# Tuning a nanobody against a DUF5615 family PIN-like protein

An exposed β-strand poses a chemical problem: its backbone offers hydrogen bonds, but water already satisfies them, so a binder must replace that water and also fit the surrounding side chains. Our target, a DUF5615 family PIN-like protein from an uncultured Jannaschia species, presents such a strand amid helices and loops. The binder is a 122-residue nanobody. All structures and outcomes here are computational predictions, not experimental measurements.

Target: MKLLFDQNLGHRLPLRLADLFPGSTQVRLIDLDRAPDTDIWENAAQEGFAIATRDVDLAEIATLRGAPPLVVWLRGGNSSTAAVEAALRARYVDIVAAEESGAACVEVWW

Starting nanobody: EVQLQASGGGLVQAGGSLRLSCAASGSIFDIKYMAWYRQSPGKERELVAKSMSGSTSYADSVKGRFTISNDAAKNTVDLQMNSLKPEDTAVYYCNALYKKYGPGYILQFNVWGQGTQVTVSS

Co-folded model of the target and the binder:
């Protein structure tokens, strides 16, 4: 399972999580950092990403359009790279199960 | 898991009425959004009516003629269709968003029912 990280998340997250989420990247690294949310969502579906984001608008697109892609909506108050990494590690099994079950969105908080 | 069963379609003359029902089975989960869509031959699927958090909205083409409502006794979301026109001929689909709660996470699912045919003769 590979993640596409929103531009508002730390650019080191793909590397720091490469053991659990190999092949992950960030929207800035694929020139989508200024793209509409619908284009980000469509690219993720085409390229086989789940989306990791703090943006409610992407979570709303996911709920209206359904999977794929899964949207991992990060709702924790502490948005540091370390906190986001820890949250994703803590919920790894649940996030993978969410994708396998065809969930549109998994909301995660800490 | 939640499965949706749409029913109530059929053949009706113009000016007539039909009531569609969308039943959710296998679920006691928190359903946050229910909607009816339709697809006419050669056209894309379009939203007809939605119900979300006690608020309803309608496509302009059906406003005043169609009513979406909950039937709590049957655990269904119904679409009452009055003053039907030949242009309302389509396959009608129900759609739901539901939530499943876990420790430190919430799953959201978007599910579709099988279509039910509505045919309005002139």
């Amino acid at each position: 399972m590979k993640l596409l990280f929103d531009q508002n998340l730390g650019h080191r997250l793909p590397l720091r999580l490469a053991d659990l989420f190999p092949g992950s990247t960030q929207v800035r690294l694929i020139d989508l950092d200024r793209a509409p949310d619908t284009d980000i969502w469509e690219n993720a579906a085409q390229e086989g990403f789940a989306i990791a984001t703090r943006d409610v608008d992407l979570a709303e697109i996911a709920t209206l359009r359904g999977a794929p892609p899964l949207v991992v909506w990060l709702r924790g108050g502490n948005s540091s790279t370390a906190a986001v990494e820890a949250a994703l590690r803590a919920r790894y099994v649940d996030i993978v199960a969410a994708e396998e079950s065809g969930a549109a969105c998994v909301e995660v908080w800490w | 898991e939640v499965q949706l069963q749409a029913s109530g379609g059929g053949l009706v003359q113009a000016g007539g009425s039909l009531r569609l029902s969308c039943a959710a089975s296998g679920s006691i989960f928190d359903i946050k959004y229910m909607a009816w869509y339709r697809q006419s031959p050669g056209k894309e699927r379009e939203l007809v009516a939605k119900s979300m958090s006690g608020s309803t909205s309608y496509a302009d083409s059906v406003k005043g003629r169609f009513t979406i409502s909950n039937d709590a006794a049957k655990n269904t979301v119904d679409l009452q269709m009055n003053s039907l026109k030949p242009e309302d001929t389509a396959v009608y689909y129900c759609n739901a968003l539901y939530k499943k709660y876990g420790p430190g996470y919430i799953l959201q699912f978007n599910v579709w029912g099988q279509g039910t045919q509505v045919t309005v003769s002139s």

Numbering runs sequentially along each chain, and residues belong to the nanobody unless labelled as the target's. The nanobody's CDR3 loop, which includes positions 97–110, lies along target residues A104–W109. Each mutant is built on the working design, the best so far, and replaces it only by outperforming it.

## 1. G104→S + Y105→R

Our calculations indicate that G104→S + Y105→R strongly disfavors complex formation. Originally, G104 pairs its backbone with target W109, while Y105 rests on target D94 and V106. The mutant has no reliable pose, so neither mutation can be singled out.

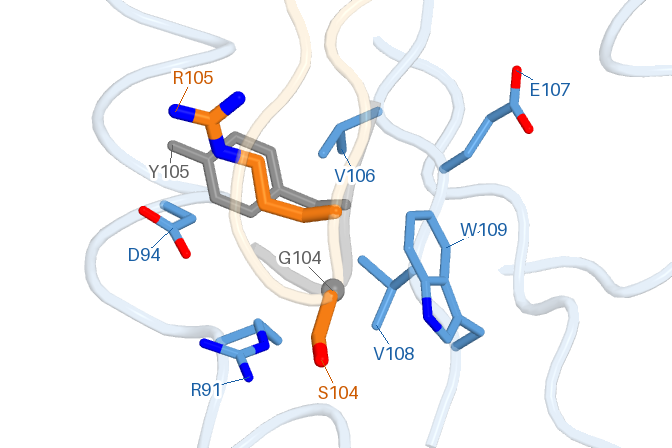
Y105→R and G104→S near target D94, V106 and W109, with old side chains gray, new ones orange and target residues blue. Each close-up shows one of several predicted models, with close polar atoms joined by dashes; the text counts only contacts that most of the models share.

## 2. G102→D + F109→H

G102→D + F109→H is expected to weaken binding greatly. G102 only grazes target W109, whereas F109 covers target S101, G102 and A103. No dependable complex emerges. Histidine may be a poor cover for these small residues, or aspartate may restrict the loop.

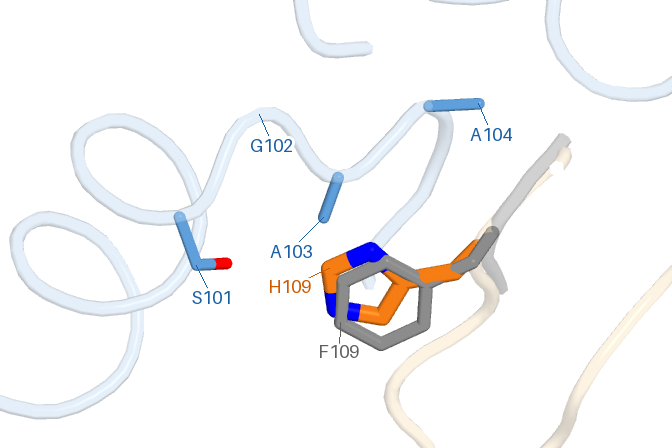
F109→H beside target S101, G102 and A103.

## 3. K99→R + F109→Y

What K99→R + F109→Y does to predicted binding is improve it. Y109 keeps phenylalanine's packing and adds a hydrogen bond to target S101. R99 loses lysine's salt bridge to target E107 and finds no lasting partner. The new hydroxyl is a plausible, though unisolated, source of the gain. This becomes the working design.

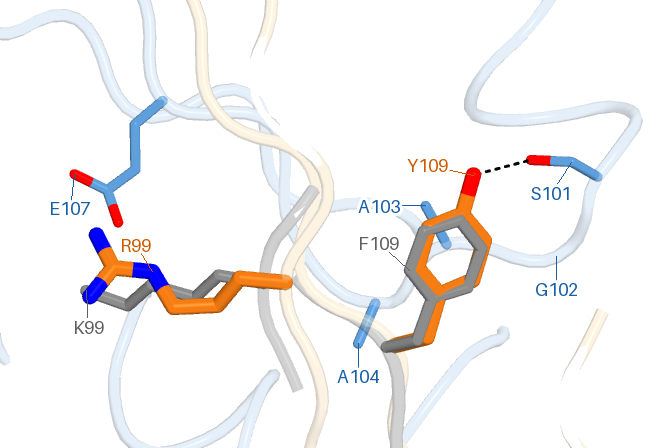
F109→Y and K99→R with target S101, A103 and E107.

## 4. G104→M + Q108→F

Here's the deal with G104→M + Q108→F: it is predicted to bind better. M104 retains the backbone bond and adds packing on target W109 and W110, whose rings suit a flexible, nonpolar side chain. F108 keeps glutamine's packing on target T63 and C105 and its backbone pairing with target A104 and C105, but loses the hydrogen bond to target E107. L107 also leaves target A98. Both mutations carry forward.

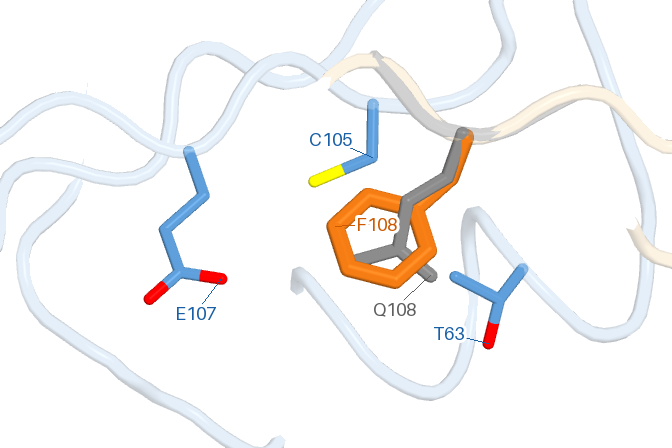
Q108→F among target T63, C105 and E107.

## 5. P103→Y + L107→Y

With P103→Y + L107→Y, the modelled binder appears to hold the target far less tightly. Beforehand, P103's backbone bonds to target R91 and L107 sits against target V106. Afterward, the pose is uncertain. Losing proline's rigidity or crowding the leucine site could be responsible.

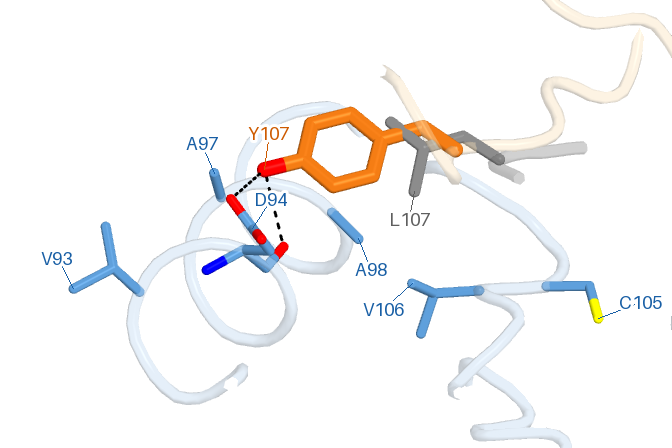
L107→Y near target D94, A98 and V106.

## 6. Y33→V + N110→R

For predicted binding, Y33→V + N110→R is harmful. In CDR1, V33 loses tyrosine's faint contact with target T63 and L64. R110 preserves asparagine's bonds to their backbone and its contact with target G66, and adds packing on target T63 and L64. These contacts do not readily explain the decline.

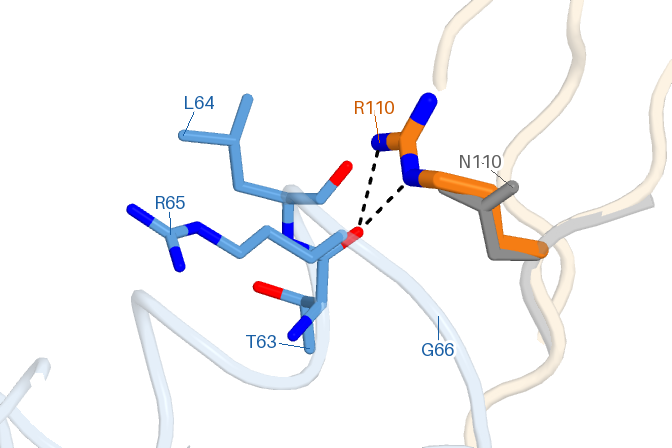
N110→R alongside target T63, L64 and G66.

## 7. M52→E

Our calculations indicate that M52→E favors complex formation. Neither residue at this CDR2 position touches the target consistently, so contacts cannot explain the gain, which may be indirect. E52 joins the working design.

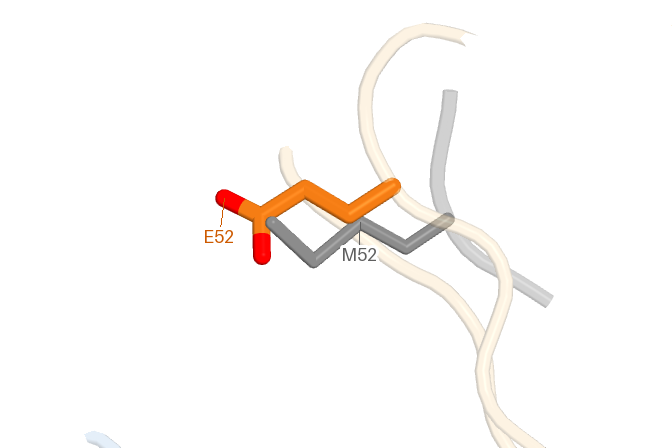
M52→E, with no target residue close enough to draw.

## 8. Y33→W + F108→Y

Y33→W + F108→Y is expected to improve binding. Y33, by now bonded to the backbone of target T63, gives way to a tryptophan that only brushes target T63 and L64. Y108 retains phenylalanine's contacts and restores the hydrogen bond to target E107, while L107 regains target A98. Tyrosine seems to combine the packing of a ring with glutamine's polarity, although the two mutations share the credit. Both are kept.

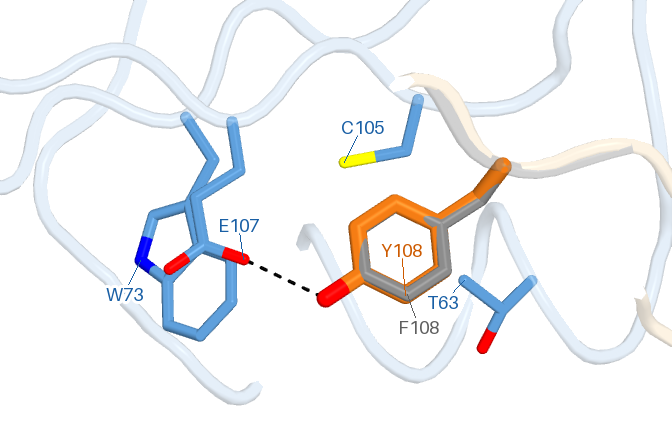
F108→Y among target T63, W73, C105 and E107.

## 9. I106→N + Y108→F

What I106→N + Y108→F does to predicted binding is reduce it sharply. I106 pairs its backbone with target E107 and packs on target E107 and W109; Y108 also bonds to that glutamate. The mutant yields no trustworthy pose. Because F108 is accommodated in mutant 4, suspicion falls mainly on the polar N106.

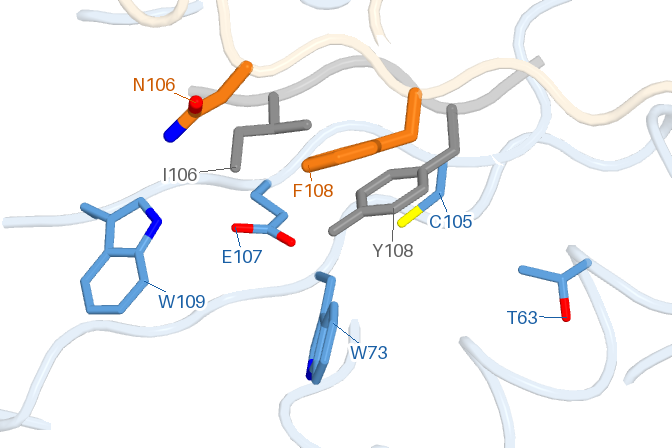
Y108→F and I106→N near target C105, E107 and W109.

## 10. Y105→R

The Y105→R variant is predicted to bind far worse. In the working design, Y105 hydrogen-bonds to target D94 and packs on target D94, V106 and V108. Arginine makes no stable contact, and M104 loses target W110. A positive charge near an aspartate might look attractive, but it apparently cannot replace tyrosine's fit against the valines.

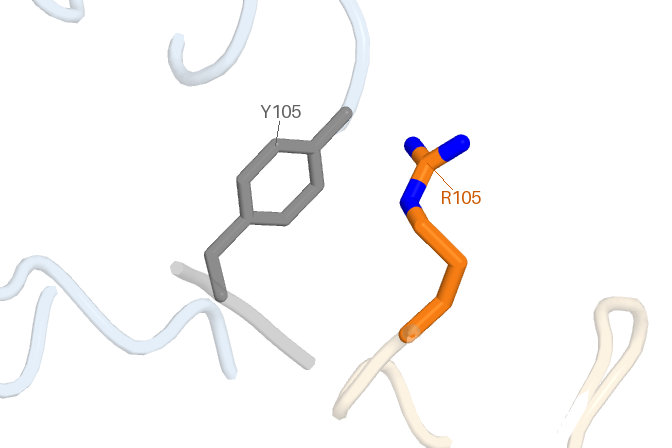
Y105→R with the old binder laid onto the new pose and no target residue close enough to draw.

## 11. I106→T

With I106→T, the modelled binder appears to bind much less tightly. Isoleucine's backbone pairing and packing at target E107 and W109 disappear, and threonine merely skims target E47, elsewhere on the protein. Both side chains are β-branched, so the loss probably reflects threonine's smaller nonpolar surface.

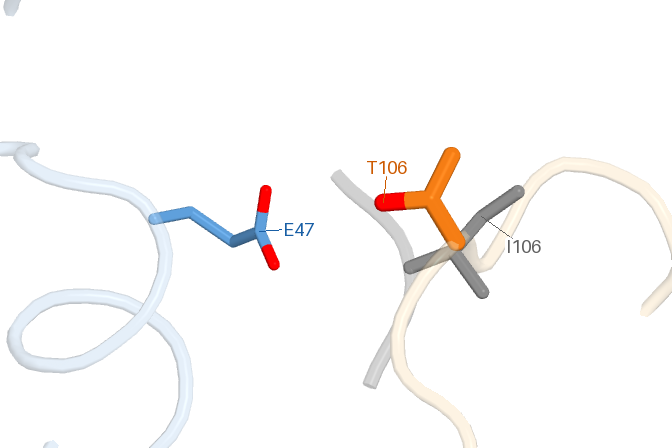
I106→T near target E47, with the old binder laid onto the new pose.

## 12. P103→Q + M104→E

For predicted binding, P103→Q + M104→E is very harmful. Q103 forms a backbone bond to target R91, which proline now scarcely reaches. E104 keeps methionine's contacts with target W109 but loses target W110. Placing a charge against tryptophan may be costly, as may loosening the loop by removing proline.

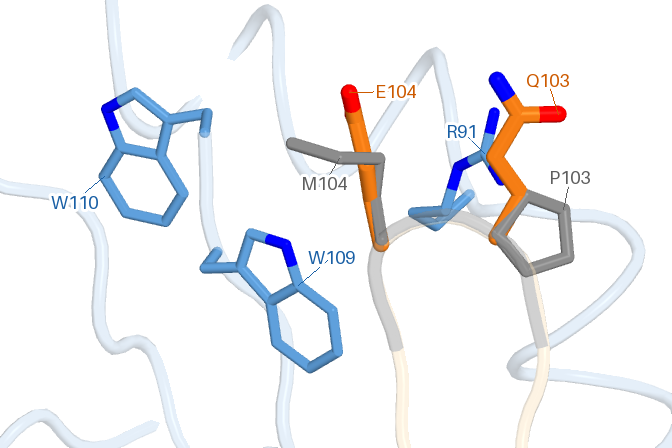
M104→E and P103→Q with target R91, W109 and W110.

## 13. M104→G + Y108→H

Our calculations indicate that M104→G + Y108→H is roughly neutral toward complex formation. Glycine keeps the backbone bond but gives up packing on target W109 and W110. H108 reproduces tyrosine's contacts, including the hydrogen bond to target E107, and also packs on that residue. Y105 gains contact with target R91. Gains may be offsetting losses, and the working design stays unchanged.

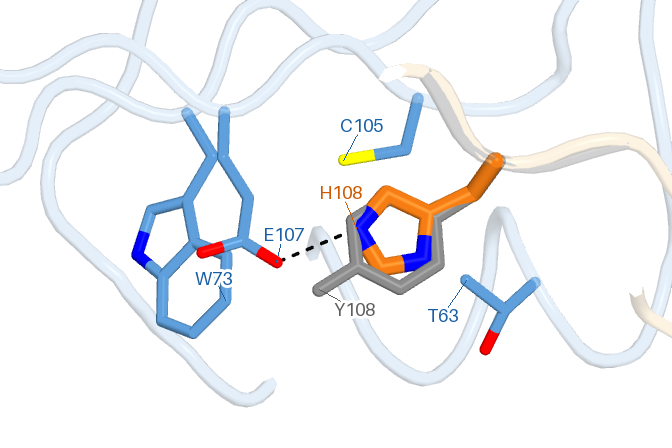
Y108→H among target T63, C105 and E107.

## 14. Y105→L + Y109→S

Y105→L + Y109→S is expected to weaken binding substantially. L105 preserves the packing but cannot hydrogen-bond to target D94. S109 loses the ring's hold on target S101–A103, only grazing target A103 and A104. Although L107 gains target A103, N110 loses target L64 and G66. Removing both tyrosines seems to sacrifice polar bonds and surface coverage together.

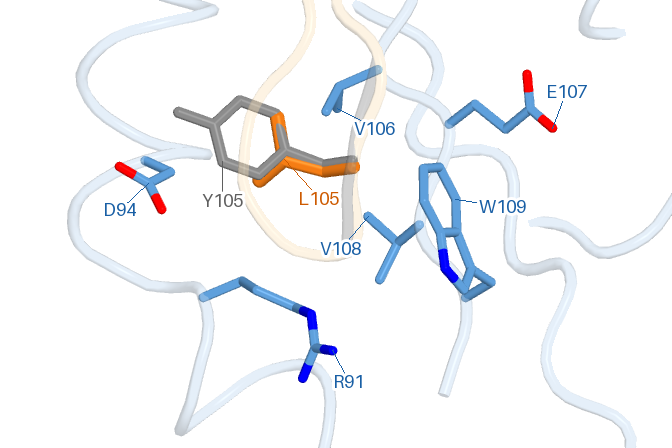
Y105→L beside target D94, V106 and V108.

## 15. I106→T + Y109→L

What I106→T + Y109→L does to predicted binding is reduce it. T106 keeps the backbone bond to target E107 here, but again lacks isoleucine's packing. L109 retains only target A103, and N110 loses target L64 and G66. New contacts from W33, Y37 and Y108, to target T63, L64 and E107 respectively, apparently do not compensate. Why this pair suffers less than I106→T alone is unclear.

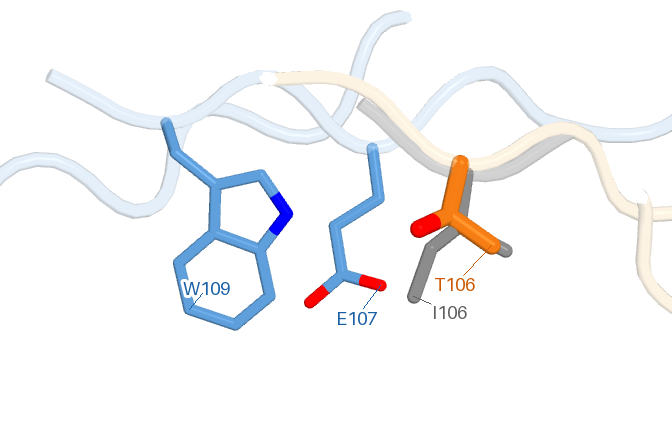
I106→T beside target E107 and W109.

## 16. I106→G + L107→S

Here's the deal with I106→G + L107→S: it is predicted to bind much worse. I106 normally leans on target E107 and W109, and L107 on target A98 and V106. With both trimmed, the model finds no convincing pose. Backbone pairing probably needs nonpolar side chains to shield and steady it.

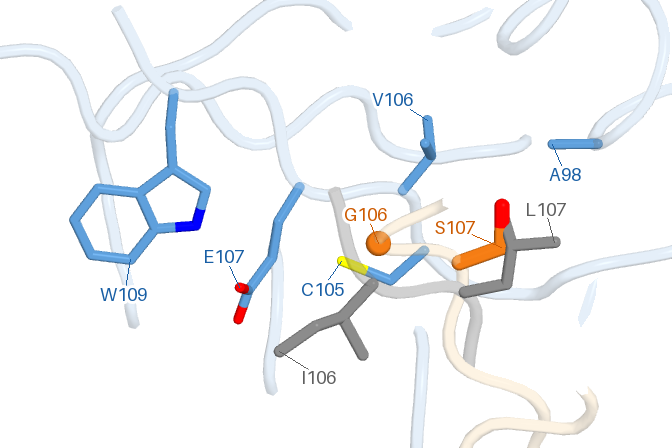
I106→G and L107→S near target A98, V106, E107 and W109.

## 17. L97→I + Y108→I

With L97→I + Y108→I, the modelled binder appears to bind less tightly. I97 packs on target T63 as leucine does. I108 maintains the backbone pairing and the packing on target T63 and C105, but cannot hydrogen-bond to target E107. The missing ring and hydroxyl are a reasonable, if unproven, explanation.

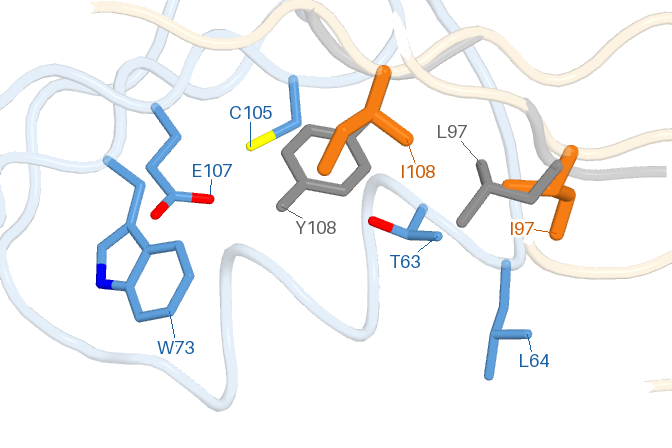
Y108→I and L97→I with target T63, C105 and E107.

## 18. L97→T + Y108→L

For predicted binding, L97→T + Y108→L is severely harmful. T97 still touches target T63 and adds a bond to its backbone. L108 stays paired with the strand but trades its hydrogen bond to target E107 for packing. L107 loses target A98, and N110 its bond to target L64, suggesting a poorer fit along the loop.

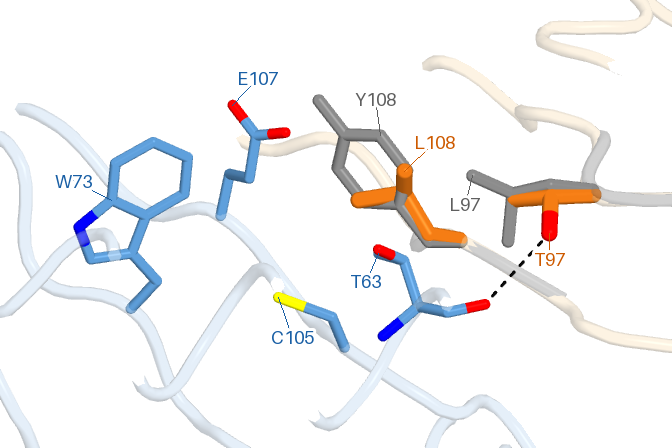
Y108→L and L97→T with target T63, C105 and E107.

## 19. L97→P + Y108→R

Our calculations indicate that L97→P + Y108→R strongly disfavors complex formation. P97 loses contact with target T63. R108 keeps the backbone pairing, hydrogen-bonds to target T63, packs on target W73 and C105, and forms a salt bridge with target E107. Proline may distort the base of CDR3, or arginine may be costly to bury despite these contacts.

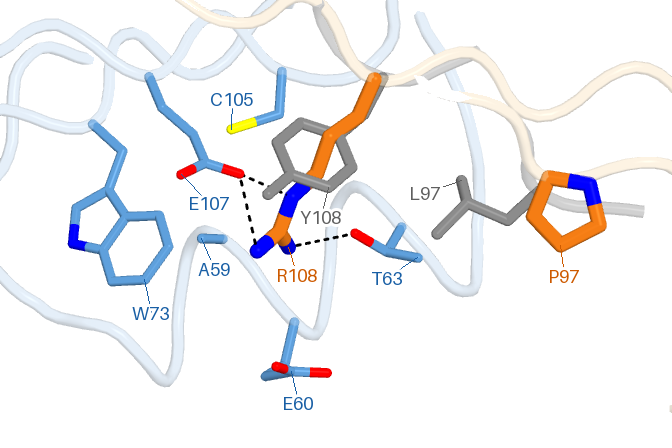
Y108→R and L97→P with target T63, W73, C105 and E107.

## The resulting design

The best design is mutant 8, which differs from the start by Y33→W + M52→E + K99→R + G104→M + Q108→Y + F109→Y. It is predicted to bind far better than the starting nanobody, through a confidently modelled interface.

Final nanobody: EVQLQASGGGLVQAGGSLRLSCAASGSIFDIKWMAWYRQSPGKERELVAKSESGSTSYADSVKGRFTISNDAAKNTVDLQMNSLKPEDTAVYYCNALYRKYGPMYILYYNVWGQGTQVTVSS

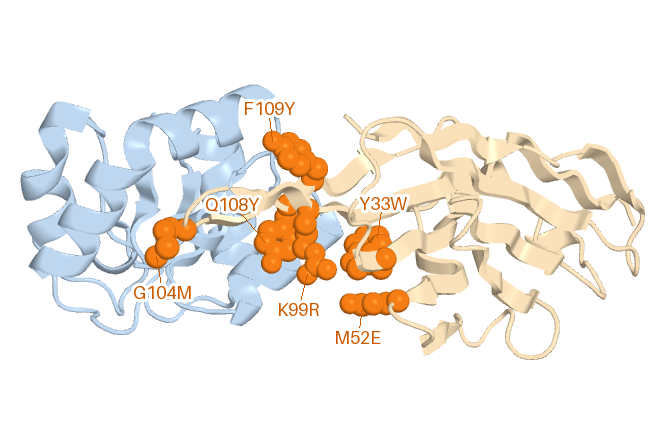
The whole final complex, with the target pale blue, the binder pale orange and side chains that differ from the start as orange spheres.

## What this target wants

The predictions favor a CDR3 whose backbone pairs with the target strand through positions 104, 106 and 108, supported by well-fitted side chains. The clearest preferences, isolated by single mutations, are tyrosine over arginine at 105, facing target D94, V106 and V108, and isoleucine over threonine at 106, against target E107 and W109.

Evidence from paired mutations points to rings that can hydrogen-bond at 108 and 109: tyrosine or perhaps histidine toward target E107, and tyrosine toward target S101. Methionine suits 104 beside the target's tryptophans, though glycine is tolerated alongside H108. The favored design also retains L97 on target T63, L107 on target A98 and V106, and N110 against the backbone of target T63 and L64.

The models argue against charges at 104 or 105, small or polar replacements at 106 and 107, and loss of the rings at 108 and 109. Replacing L97 or P103 also accompanies weaker predicted binding, though always with a second mutation. Overall, the predictions favor preserved packing with well-placed hydrogen bonds over simply adding salt bridges.